Fitting a nanobody to a nucleotidyltransferase domain

The site on this nucleotidyltransferase domain protein from Acididesulfobacillus acetoxydans mixes acidic, basic and greasy side chains. A nanobody must cover the greasy ones without stranding a charge away from water or a partner. All structures and binding outcomes here are computed, not measured.

Target: MLAFEAEIADITRQIGERFNPEQVYLFGSCAKGWAHSRSDIDLCIIMPTRDKRVLVRDMLLELNYERDVDIVVYTPEEWSKHSQDPSTFANVIRRTGVKLRG

Starting nanobody: QVQLQESGGGLVQPGGSLRLSCAASGRATSITTMGWFRQAPGKGREFVASILRINGLTDYTDSVKGRFTISRDNAKNTMYLQMNNLKPEDTATYYCARLDYYTEDPSPENFDHWGQGTQVTVSS

This is the structural model for those sequences.
């Protein structure tokens, strides 16, 4: 059972429409079912970009959201490499996160 | 606003130990990364170790693996670096740093907030 399902569904819809990522994962406390009223929505976005920090900034400025949202970006190449490596955070997200798109 | 303050540096003999502390202020996010960097005279800042807030995932530069341990105490909002078996080449100013963005690349250019530094000197 995902905490804040309506809010998560709405921001995922917006990300899909505006940025068309290859994949989106939810991670963190919302994905684990132990979120509380002040918990962030933590999203991992897989899509091509030349500058991940600029992309995250653009997403945070263009999307409509009320609670705090944290965004991590991997390119498809980075995701393919890192999500298979047990020592990485990408692997943790792949194993324990909730895929929302892709 | 984020403020970082290091302490715990000093003079130590080779083989000795020191524990550095970084007191932090300001709100952290789940993806906040805290790190230690060091700078020897005439050189750039070198990554030493980092810890990710959400799950405690750590990373270390090769030259300190097995000798240094990064940790944190969220109740005190403090990060630590336990440095054991210190060598003369560990002599440097050590900086606490923070990034509210996650990346697999721990380059100093990616970190947004820095402390003032604490001197560690290892000499016989």
């Amino acid at each position: 059972m995902l905490a804040f399902e309506a809010e998560i569904a709405d921001i995922t819809r917006q990300i899909g429409e505006r940025f068309n990522p290859e994949q989106v994962y939810l991670f963190g406390s919302c994905a684990k079912g132990w979120a509380h009223s002040r918990s962030d929505i933590d999203l991992c976005i897989i899509m091509p970009t030349r500058d991940k920090r600029v992309l995250v900034r653009d997403m945070l400025l263009e999307l409509n959201y009320e609670r705090d949202v944290d965004i991590v970006v991997y390119t498809p190449e980075e995701w393919s490499k890192h999500s298979q490596d047990p020592s990485t955070f990408a692997n943790v997200i792949r194993r324990t996160g909730v895929k929302l798109r892709g | 606003q984020v403020q970082l303050q290091e302490s715990g540096g000093g003079l130590v003999q080779p083989g000795g130990s020191l524990r550095l502390s970084c007191a932090a202020s300001g709100r952290a996010t789940s993806i906040t990364t805290m790190g230690w960097f060091r700078q020897a005279p005439g050189k750039g800042r070198e990554f030493v170790a980092s810890i990710l807030r959400i799950n405690g995932l750590t990373d270390y530069t090769d030259s300190v693996k097995g000798r240094f341990t990064i940790s944190r105490d969220n109740a005190k909002n403090t990060m630590y670096l336990q440095m054991n078996n210190l060598k003369p080449e560990d002599t440097a100013t050590y900086y606490c740093a923070r990034l509210d963005y996650y990346t697999e690349d721990p380059s100093p250019e990616n970190f947004d907030h820095w402390g003032q530094g604490t001197q560690v000197t290892v000499s016989s």

Numbering runs sequentially along each chain. Every substitution is in the binder and is compared with the running best, initially the starting nanobody.

1. Problem: Suppose someone swaps in R27->Y in CDR1. Is that a predicted upgrade for binding? Solution: No, more of a wash. Arginine forms a salt bridge with target D68, whereas tyrosine only grazes target D40 and D68. The bridge appears dispensable, and the substitution is not kept.

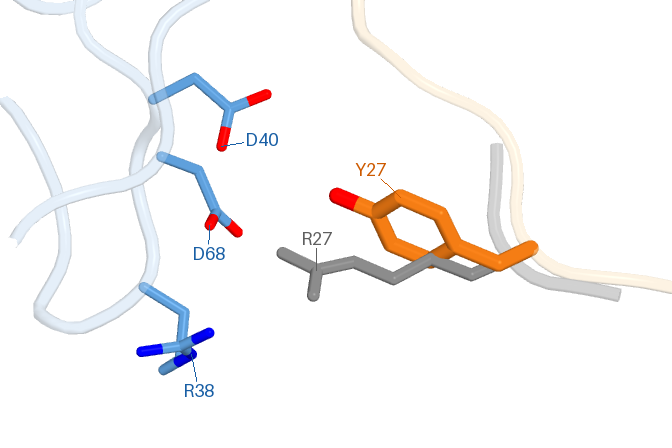
R27->Y near target R38, D40 and D68, with the old side chain gray, the new one orange and target residues blue. Throughout, dashed lines are the polar contacts of just the one model drawn; the discussion ignores those that don't recur across predictions.

2. Problem: With S30->P in CDR1, is predicted binding tightened or loosened? Solution: Loosened, by the look of it. Serine hydrogen-bonds to target D42 and D70, on the strands, while the proline variant cannot be placed reliably. Proline has no donor for these carboxylates and may also distort the loop. S30 stays.

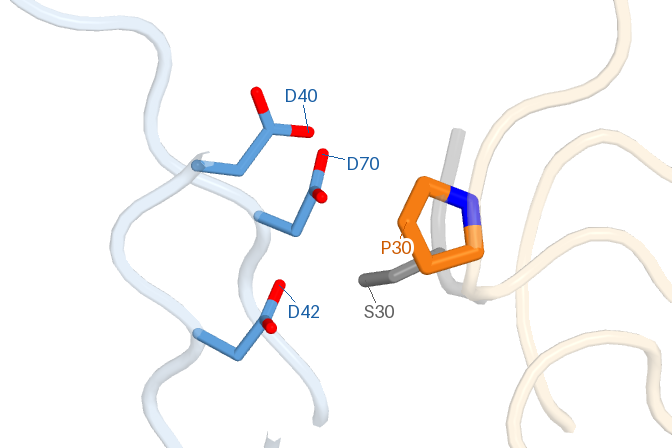
S30->P near target D40, D42 and D70.

3. Problem: Evaluate the effect of D112->S in CDR3 on affinity. Solution: Predicted affinity decreases. Aspartate forms a salt bridge with R53 on a target helix; with serine, the binding arrangement becomes uncertain. A neutral hydroxyl is probably a poor replacement for the charge, so D112 remains.

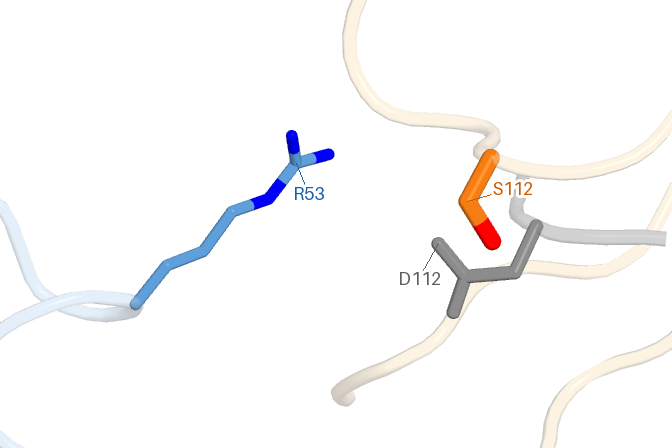
D112->S beside target R53.

4. Problem: Is I31->K in CDR1 likely to hurt the interaction? Solution: Yes, it is predicted to hurt. Isoleucine rests against target F27, D70 and V72, and lysine yields no dependable complex. Despite the nearby acid, burying a charge in this largely nonpolar patch is presumably costly. I31 is retained.

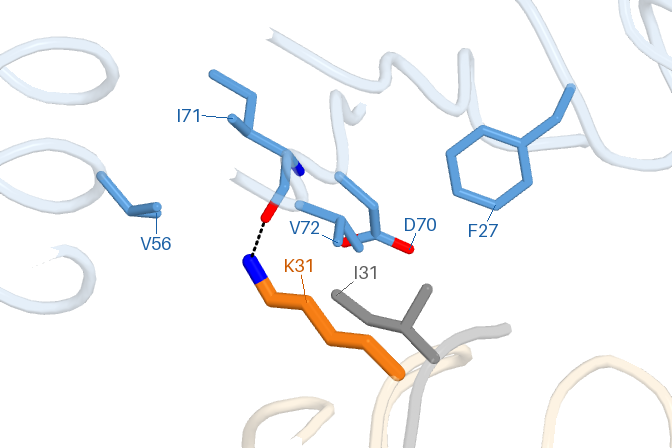
I31->K among target F27, V56, D70, I71 and V72.

5. Problem: True or false: with D112->E in CDR3, the binder no longer binds as well as the running best. Solution: True, it is predicted to bind less well. Glutamate keeps the charge, yet the model no longer settles on an arrangement. Together with step 3, this suggests that pairing with target R53 needs both aspartate's charge and its short reach. D112 stays.

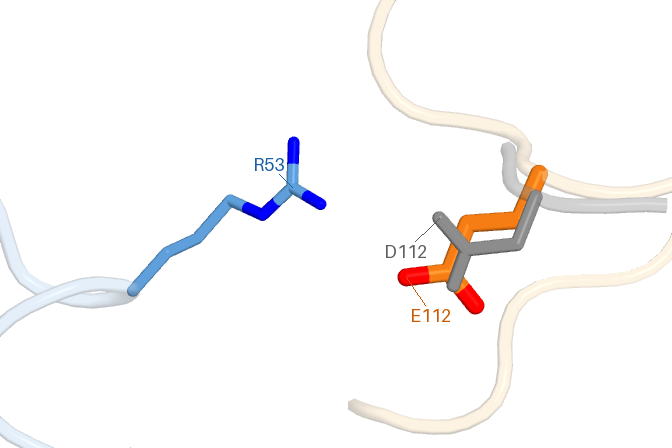
D112->E beside target R53.

6. Problem: Would T29->S in CDR1 be an upgrade? Solution: No, the prediction is a wash. Both residues merely brush target D70, so threonine's methyl group seems to contribute little. The running best is unchanged.

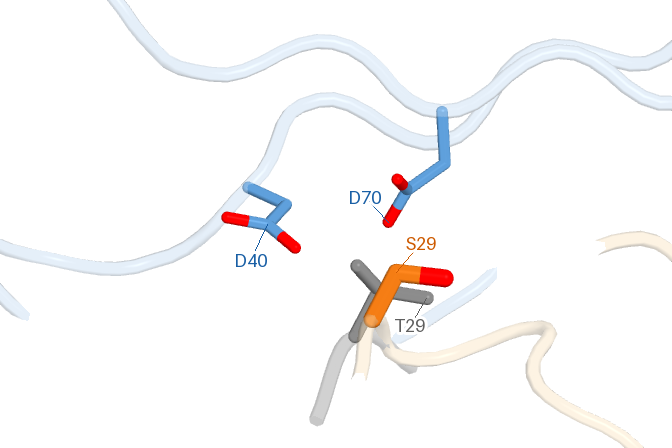
T29->S near target D40 and D70.

7. Problem: Does Y102->D in CDR3 tighten or loosen binding? Solution: It loosens it, in the model. Tyrosine lies against target V72 and F89, while the aspartate variant has no trustworthy placement. Trading a ring for a small charged group probably leaves this greasy surface poorly covered. Y102 remains.

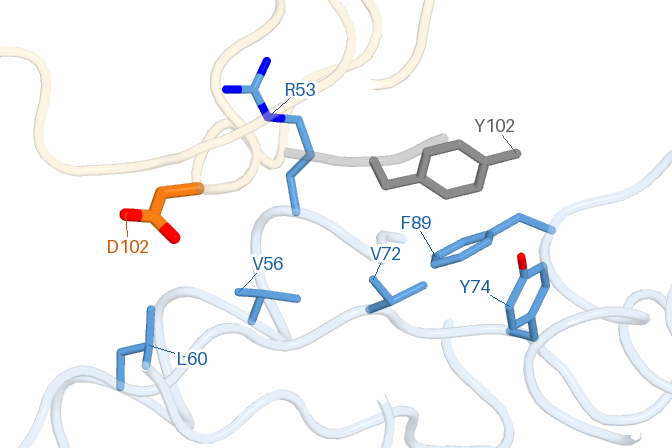
Y102->D overlaid on the earlier design's pose, with target R53, V56, L60, V72, Y74 and F89.

8. Problem: Evaluate the effect of Y101->K in CDR3 on affinity. Solution: Computed affinity decreases. The ring leans on target K52, R53 and V56 along a helix; with lysine, the docking is unclear. Lysine likely gives up that broad contact while bringing positive charge toward basic neighbours. It is dropped.

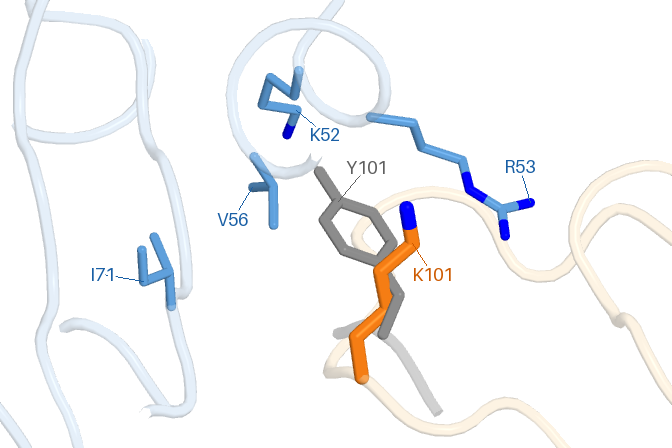
Y101->K overlaid on the earlier design's pose, with target K52, R53, V56 and I71.

9. Problem: Is E109->S in CDR3 likely to hurt the interaction? Solution: No, the predicted interaction stays about the same. Neither residue touches the target consistently, which probably explains the indifference. E109 is left in place.

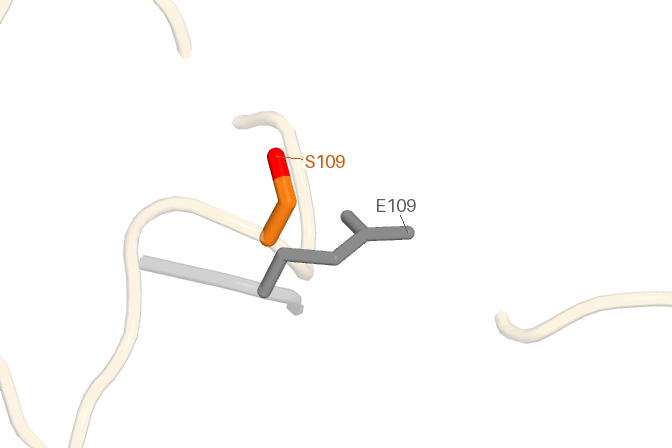
E109->S, with no target residue close enough to draw.

10. Problem: True or false: L99->P in CDR3 leaves the binder weaker than the running best. Solution: True, according to the prediction. Leucine only skims target R53, yet the proline variant cannot be positioned with confidence. So light a contact hardly explains the loss; proline may constrain the loop unfavorably. It is discarded.

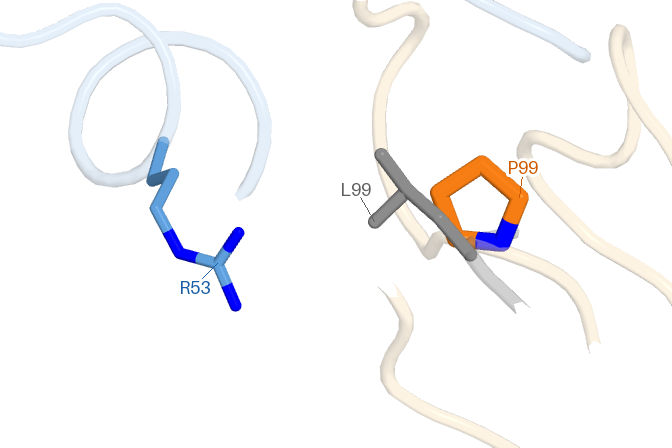
L99->P near target R53.

11. Problem: Suppose the same CDR3 position takes L99->W. Is that an upgrade? Solution: No, it computes as a wash. Tryptophan, like leucine, only grazes target R53. Elsewhere, binder T29 settles against target D70, and binder E104 gains contact with target T88 and a hydrogen bond to the A90 backbone. These bring no clear benefit, and the substitution is not adopted.

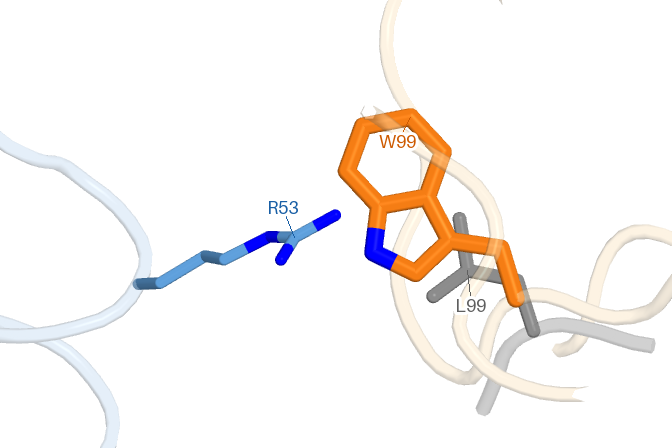
L99->W near target R53.

12. Problem: With Y102->N in CDR3, is binding tightened or loosened? Solution: Loosened, the model suggests. Tyrosine's contact with target V72 and F89 gives way to an unresolved arrangement. Since neutral asparagine loses out as aspartate does, the missing ring is a likelier cause than charge alone. Y102 stays.

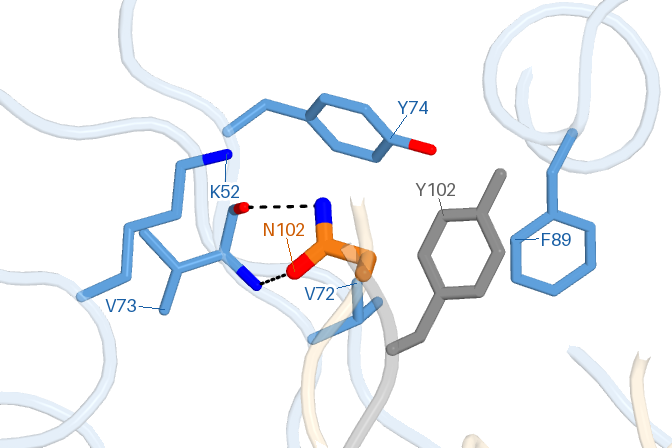
Y102->N near target K52, V72, V73, Y74 and F89.

13. Problem: Evaluate the effect of T103->D in CDR3 on affinity. Solution: Predicted affinity increases. Threonine scarcely reaches target K52, but aspartate forms a salt bridge with it, plausibly the main gain. Binder Y101 also picks up a hydrogen bond to the target V73 backbone, while binder E104 meets target T88 and hydrogen-bonds to the F89 backbone. This becomes the running best.

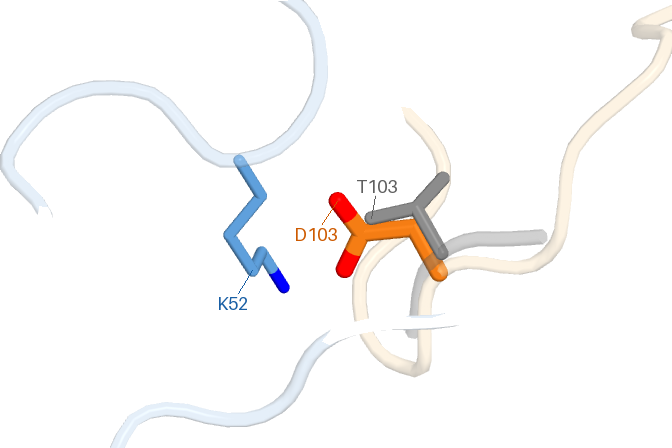
T103->D beside target K52.

14. Problem: Is N55->Y in CDR2 likely to hurt the interaction? Solution: No, it is predicted to help. Asparagine touches target F89; tyrosine keeps that contact, extends to V92 and hydrogen-bonds to the backbone of G28 in a target loop. A ring with a polar tip seems to suit both surfaces, although binder L57 loses contact with target T88 and binder E104 loses its bond to the F89 backbone. Y55 joins D103 in the running best.

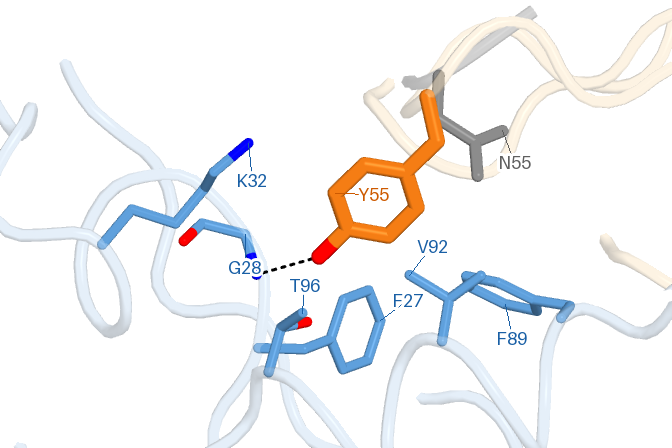
N55->Y among target F27, G28, K32, F89, V92 and T96.

15. Problem: True or false: with L99->G in CDR3, the binder no longer binds as well as the running best. Solution: False; it is predicted to bind far better. Leucine's faint touch on target R53 disappears, and glycine makes no lasting contact. Binder E104 regains its hydrogen bond to the target F89 backbone, while the binder N110 backbone loses one to target R53. These contacts do not explain so large a gain. Glycine may let CDR3 adopt a shape that leucine, tryptophan and proline disfavor, though the latter two were tried on an earlier design. G99 is carried forward.

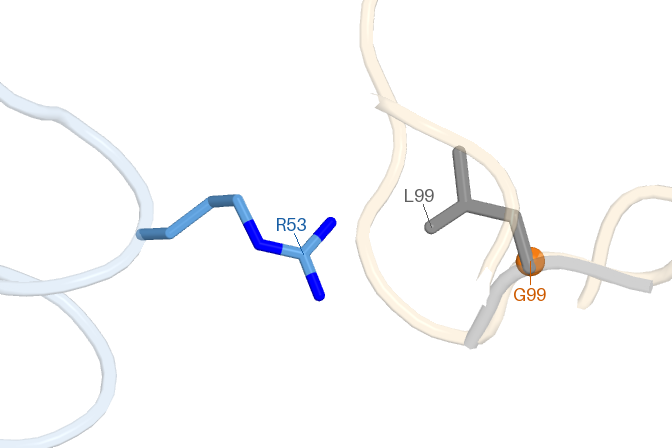
L99->G near target R53.

16. Problem: Would Y55->W in CDR2 be an upgrade? Solution: No, a predicted downgrade. Tryptophan keeps contact with target F89 and V92 and adds F27 and I93, but loses the hydrogen bond to the G28 backbone. Asparagine also lacks that bond, so tyrosine's hydroxyl may matter more than extra bulk. Y55 stays.

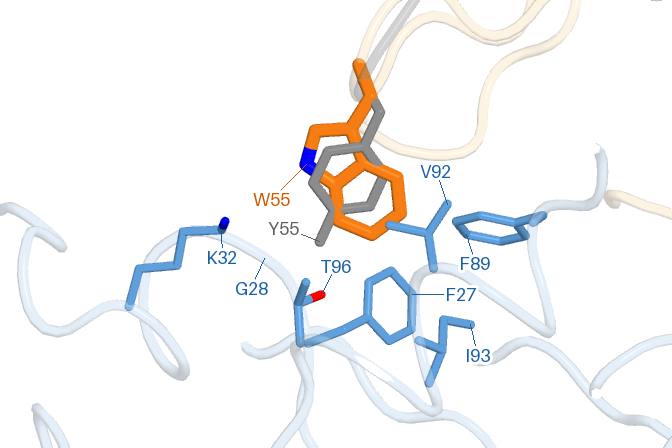
Y55->W among target F27, G28, K32, F89, V92, I93 and T96.

17. Problem: With Y102->W in CDR3, is binding tightened or loosened? Solution: Seemingly neither, in the prediction. Tryptophan still covers target V72 and F89 and adds a hydrogen bond to target Y74, while binder S30 loses its bond to target D70. The changes may cancel, and either ring appears to serve. Y102 is kept.

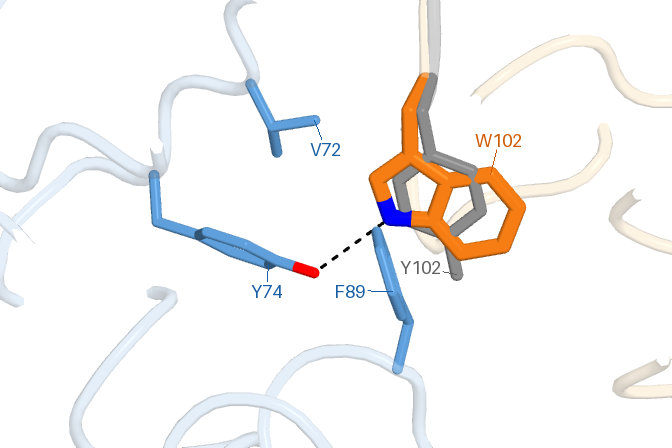
Y102->W near target V72, Y74 and F89.

The best design overall carries T103->D, N55->Y and L99->G. Its interface is modelled with confidence, and it is predicted to bind far better than the starting nanobody.

Final nanobody: QVQLQESGGGLVQPGGSLRLSCAASGRATSITTMGWFRQAPGKGREFVASILRIYGLTDYTDSVKGRFTISRDNAKNTMYLQMNNLKPEDTATYYCARGDYYDEDPSPENFDHWGQGTQVTVSS

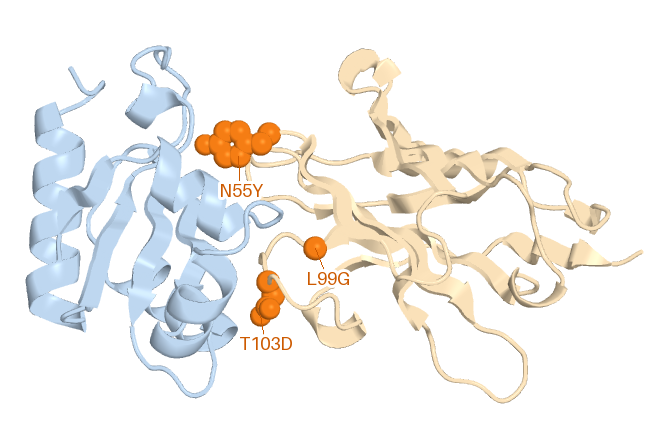
The whole final complex, with the target pale blue, the binder pale orange and side chains that differ from the start as orange spheres.

The predictions favor covering the target's greasy patch of F27, V72, F89 and V92 with nonpolar and aromatic side chains. These include binder I31, an aromatic ring at 102, and tyrosine at 55, which also reaches the target G28 backbone. Binder L52, I54 and L57 lie against target F89, and binder E104 hydrogen-bonds to target Y74 and the F89 and A90 backbone, though none of these binder positions is varied here.

On the target's basic helix, the predictions favor binder Y101 flanked by short acids: D103 for target K52, despite the nearby like charge of target E78, and D112 for target R53. They also favor a hydroxyl at binder 30 for target D42 and D70, and glycine at binder 99. Binder positions 27, 29 and 109 tolerate the substitutions tried. They disfavor proline at binder 30 or 99, lysine at 31 or 101, small polar residues at 102, tryptophan in place of Y55, and serine or glutamate at 112.